The target is a DNA-binding transcriptional regulator of the ArsR family, from Brucellaceae.

Target sequence: MTENDIFKALADPTRRAVFEKLATGSMNASSLREGMDISQPAMSQHLAVLRSAGLIREQRQGRFVNYEVDPEGLALIAQWLAKYRAYWPARVDALKTLLKDMDQ

Starting minibinder: SNDEAIEAFRKELAKEVEPMVKELSQMKVTKPPDVKEIEEILEEYKKAVQDAYDEAVANGMDPKKAKRYIKRGLKPINEAQDVVELAIKAKKNQ

All structures and binding outcomes here are computational predictions, and none has been measured.

## Mutant 1: Ser31 and Ser48

Changing the binder's lysine 31 to serine and alanine 48 to serine was predicted to be neutral, so the starting design stayed. Loop position 31 only grazed the target's Gln79 either way. On helix 2, Ser48 sat against the target's Pro89 and Val92, as the similarly small alanine had.

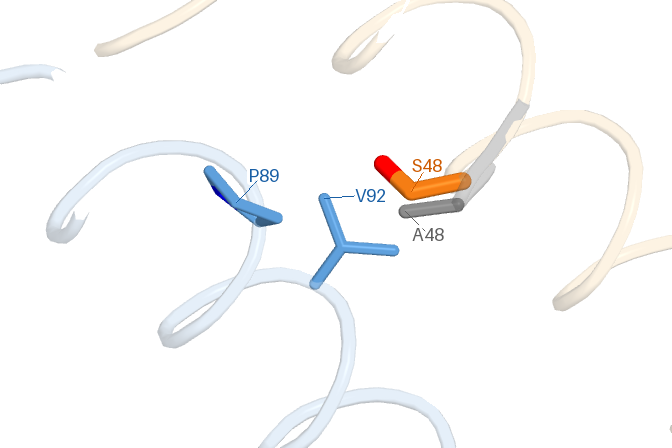
Alanine 48 (gray) to serine (orange), with the target's Pro89 and Val92 in blue. Only one of the repeated predictions is pictured each time, with dashes for its possible hydrogen bonds; the text goes by what most predictions agree on, which may be fewer bonds.

## Mutant 2: Ser2 and Val80

Asparagine 2 to serine with alanine 80 to valine left predicted binding about the same, and neither was kept. On helix 1, the shorter Ser2 still touched the target's Met102 but lost a hydrogen bond to its Asp103 backbone. On helix 3, Val80 reached the target's Trp88 as well as Phe7 and Trp80.

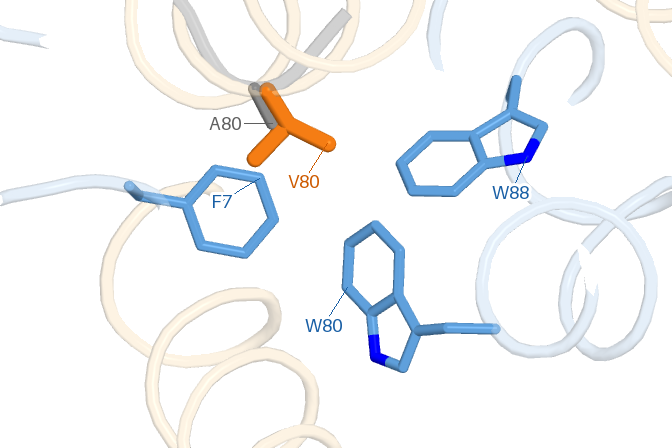
Alanine 80 to valine, beside the target's Phe7, Trp80 and Trp88.

## Mutant 3: Glu36 and Val80

Pairing lysine 36 to glutamate with alanine 80 to valine was also predicted to be neutral. Position 36, on helix 2, made no steady target contact in either form. Val80 again added the target's Trp88, suggesting that this contact was worth little. The starting design remained in place.

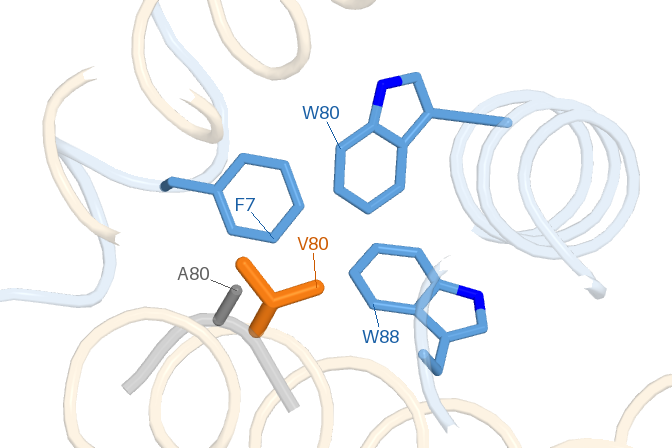
Alanine 80 to valine, among the target's Phe7, Trp80 and Trp88.

## Mutant 4: Gln37

Glutamate 37 to glutamine, on helix 2, was predicted to be harmless but was not adopted. Removing the charge traded a salt bridge with the target's Arg85 for glancing contact with it and Ala82. The binder's Glu40 and Glu44 still paired with that arginine, which may have covered the loss.

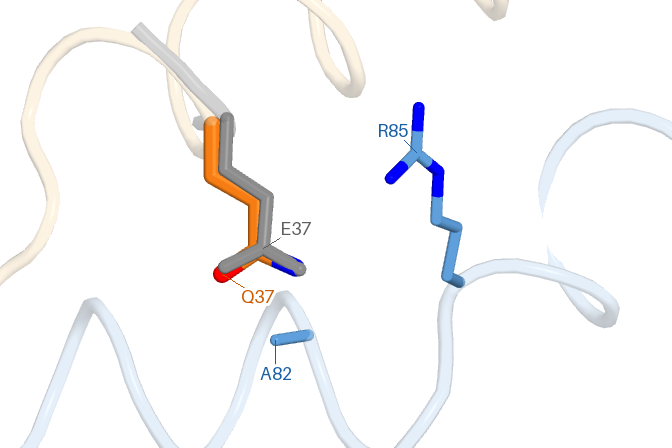
Glutamate 37 to glutamine, near the target's Ala82 and Arg85.

## Mutant 5: Lys21 and Met81

Together, valine 21 to lysine and glutamine 81 to methionine were predicted to stabilize the complex, making this the best design so far. Lys21, on helix 1, kept valine's contacts with the target's Phe7 and Trp80. On helix 3, Met81 settled against the target's Leu81 and Trp88, which glutamine had only brushed. Better hydrophobic packing is a plausible reason, though neither substitution was tested alone.

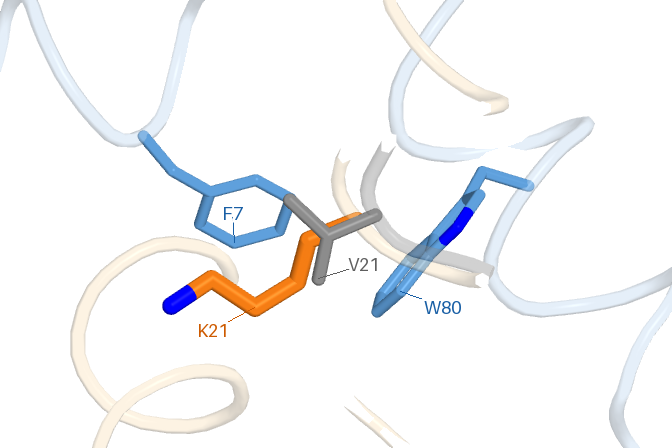
Valine 21 to lysine, with the target's Phe7 and Trp80.

## Mutant 6: Leu48

On that new background, alanine 48 to leucine was predicted to be neutral and was set aside. Leucine touched the same target residues, Pro89 and Val92, while the binder's Val49 and Leu74 lost contact with Val92. The extra bulk may simply have displaced existing packing.

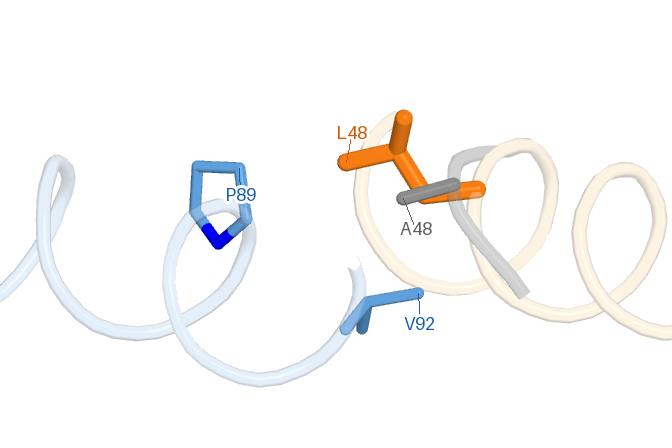
Alanine 48 to leucine, beside the target's Pro89 and Val92.

## Mutant 7: Gly20

Methionine 20 to glycine was predicted to destabilize the complex and was dropped. The backbone hydrogen bond to the target's Trp80 survived, but methionine's packing against the target's Trp80, Tyr84, Tyr87 and Trp88 vanished. Glycine probably left a hollow among those rings, and its flexibility may also have loosened helix 1.

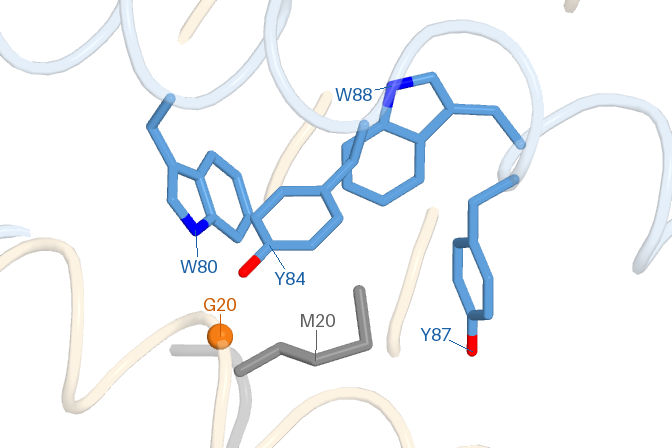
Methionine 20 to glycine, among the target's Trp80, Tyr84, Tyr87 and Trp88.

## Mutant 8: Trp26 and Phe83

With glutamine 26 to tryptophan and valine 83 to phenylalanine, the mutant was expected to be a weaker binder, and both were discarded. Position 26, ending helix 1, lost its faint contact with the target's Asn4. On helix 3, Phe83 met the target's Phe7 and Leu10 just as valine had. Elsewhere, the binder lost a hydrogen bond from Lys31 to the target's Gln79, and Ala90 parted from the target's Phe19. Either bulky ring could have disturbed the fit.

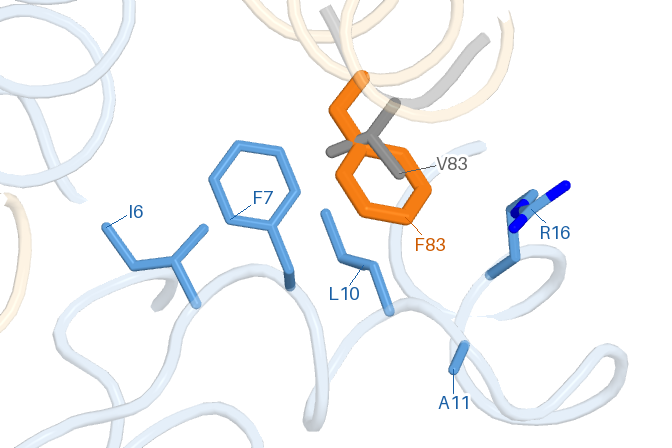
Valine 83 to phenylalanine, near the target's Ile6, Phe7, Leu10 and Arg16.

## Mutant 9: Ser33 and Val48

Proline 33 to serine plus alanine 48 to valine was predicted to be harmless, leaving mutant 5 the best design so far. Ser33 preserved the loop's contact with the target's Ala75. Val48, like every residue tried there, rested on the target's Pro89 and Val92, suggesting a tolerant site.

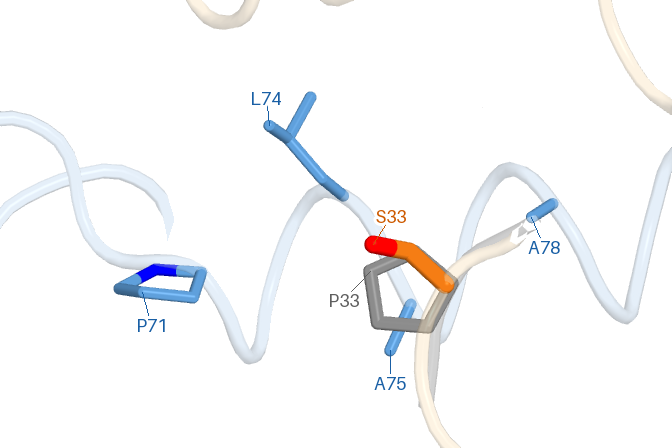
Proline 33 to serine, with the target's Pro71, Leu74, Ala75 and Ala78.

## Mutant 10: Arg20 and Ile52

The combination of methionine 20 to arginine and alanine 52 to isoleucine was predicted to be neutral and was not retained. Arg20 kept the backbone hydrogen bond and lay against the target's Tyr84 and Tyr87, but gave up packing with Trp80 and Trp88. On helix 2, Ile52 touched the target's Val92 and Leu95 in addition to Lys96. Arginine's long chain may have partly replaced methionine, as glycine could not, or isoleucine may have compensated.

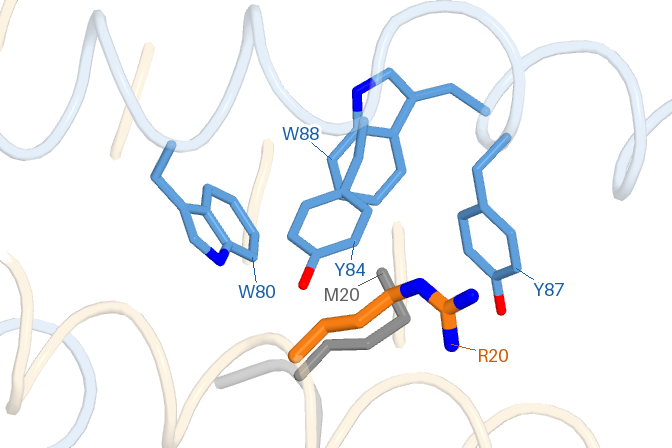
Methionine 20 to arginine, among the target's Trp80, Tyr84, Tyr87 and Trp88.

## Mutant 11: Thr83

Valine 83 to threonine made little predicted difference, so valine stayed. Threonine has nearly the same shape and kept the contacts with the target's Phe7 and Leu10. This spot apparently tolerated a hydroxyl group when size was preserved.

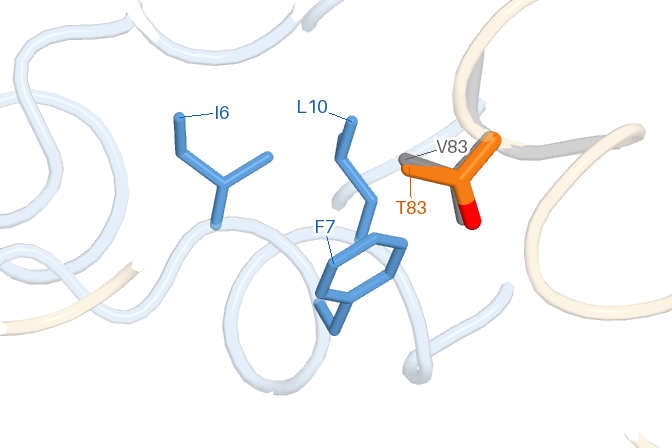
Valine 83 to threonine, beside the target's Ile6, Phe7 and Leu10.

## Mutant 12: Lys5 and Ala29

Alanine 5 to lysine and valine 29 to alanine were jointly predicted to be harmless, though neither went forward. Lys5, on helix 1, only skimmed the target's Leu98, Asp101 and Met102. In the loop, the smaller Ala29 lost the target's Glu72 but held Ala75 and Leu76, which may have been enough.

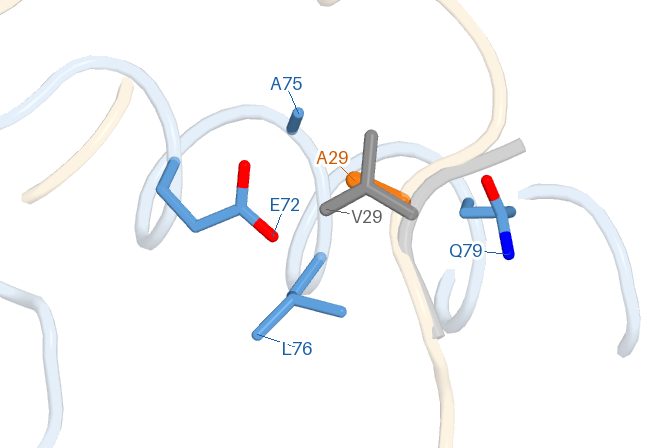
Valine 29 to alanine, near the target's Glu72, Ala75, Leu76 and Gln79.

## Mutant 13: Tyr55 and Met86

The prediction for glutamate 55 to tyrosine with leucine 86 to methionine was neutral, and mutant 5 held its place. On helix 2, Tyr55 exchanged a salt bridge with the target's Lys96 for packing against Lys96 and Lys100. The binder's Asp51 took over that bridge, perhaps offsetting the loss. Met86, on helix 3, matched leucine's contacts with the target's Leu10, Arg16, Phe19 and Glu20.

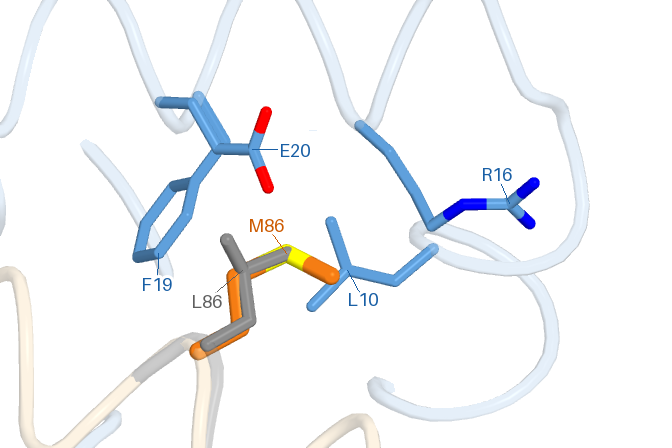
Leucine 86 to methionine, with the target's Leu10, Arg16, Phe19 and Glu20.

## Mutant 14: Tyr9 and Leu91

Changing phenylalanine 9 to tyrosine and lysine 91 to leucine was predicted to be beneficial, and both joined the best design so far. On helix 1, Tyr9 kept the ring's contacts with the target's Ala94, Leu95 and Leu98 and added a hydrogen bond to the target's Arg91 backbone. On helix 3, Leu91 touched the target's Leu74, as lysine had. The new bond, the better hydrophobic match, or both could account for the gain.

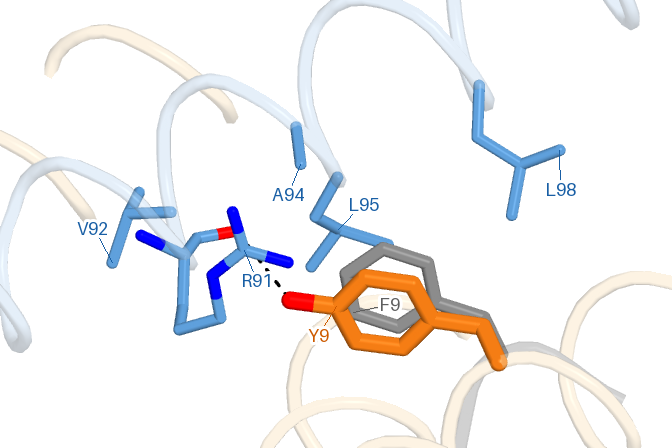
Phenylalanine 9 to tyrosine, beside the target's Arg91, Ala94, Leu95 and Leu98.

## Mutant 15: Glu31 and Lys37

Lysine 31 to glutamate with glutamate 37 to lysine was predicted to be neutral relative to mutant 14 and was not kept. Position 31 still scarcely reached the target's Gln79, while Lys37 forfeited the salt bridge with the target's Arg85. As with glutamine earlier, that bridge appeared dispensable.

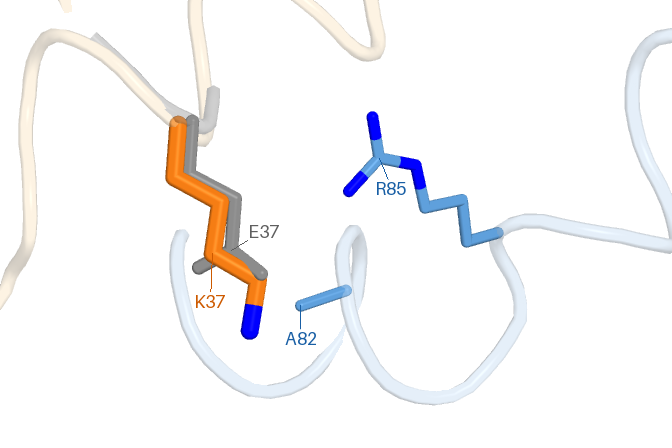
Glutamate 37 to lysine, near the target's Ala82 and Arg85.

## Mutant 16: Met38

Isoleucine 38 to methionine, on helix 2, was predicted to be helpful and was kept. Both side chains lay against the target's Ala78 and Leu81. The binder's Lys31 regained a backbone hydrogen bond to the target's Gln79, while helix 3 shed some packing. Flexible methionine may have fitted more comfortably, but the contacts do not clearly explain the gain.

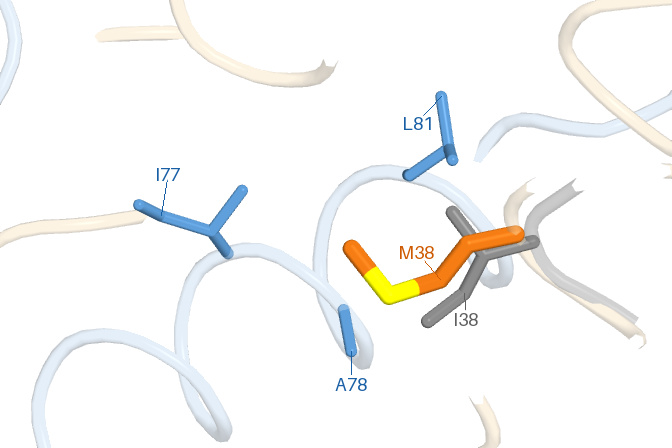
Isoleucine 38 to methionine, with the target's Ile77, Ala78 and Leu81.

## What this target wants

Mutant 16 was the best overall and was expected to be a far stronger binder than the starting design. It carried Tyr9, Lys21, Met38, Met81 and Leu91.

Final sequence: SNDEAIEAYRKELAKEVEPMKKELSQMKVTKPPDVKEMEEILEEYKKAVQDAYDEAVANGMDPKKAKRYIKRGLKPINEAMDVVELAIKALKNQ

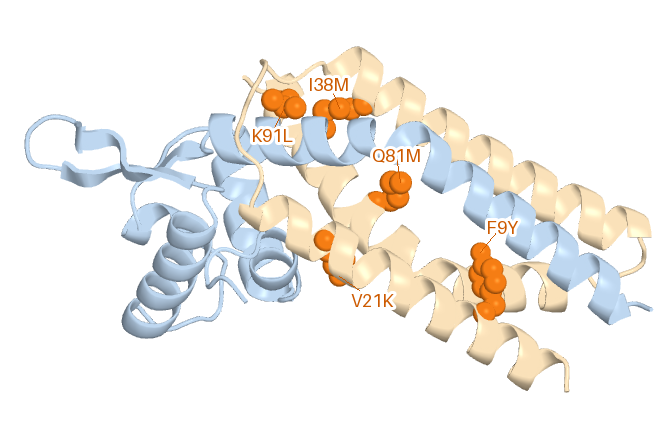
The final complex, with the target pale blue, the binder pale orange and side chains that differ from the start as orange spheres.

The predictions favored long, flexible side chains against the target's hydrophobic helical surface: Met20 among the target's Trp80, Tyr84, Tyr87 and Trp88, and Met38 against its Ala78 and Leu81. Single substitutions supported both. They also favored nonpolar Met81 on the target's Leu81 and Trp88 together with Lys21 along its Phe7 and Trp80, and a hydrogen-bonding Tyr9 together with nonpolar Leu91, although that evidence came only in pairs.

Acidic residues on helix 2 complemented the target's Arg85 and Lys96, but individual salt bridges looked replaceable, and binder position 48 accepted varied side chains. The predictions argued against removing the side chain at binder position 20, and against combining large aromatics at 26 and 83, the latter being adequately served by compact valine or threonine.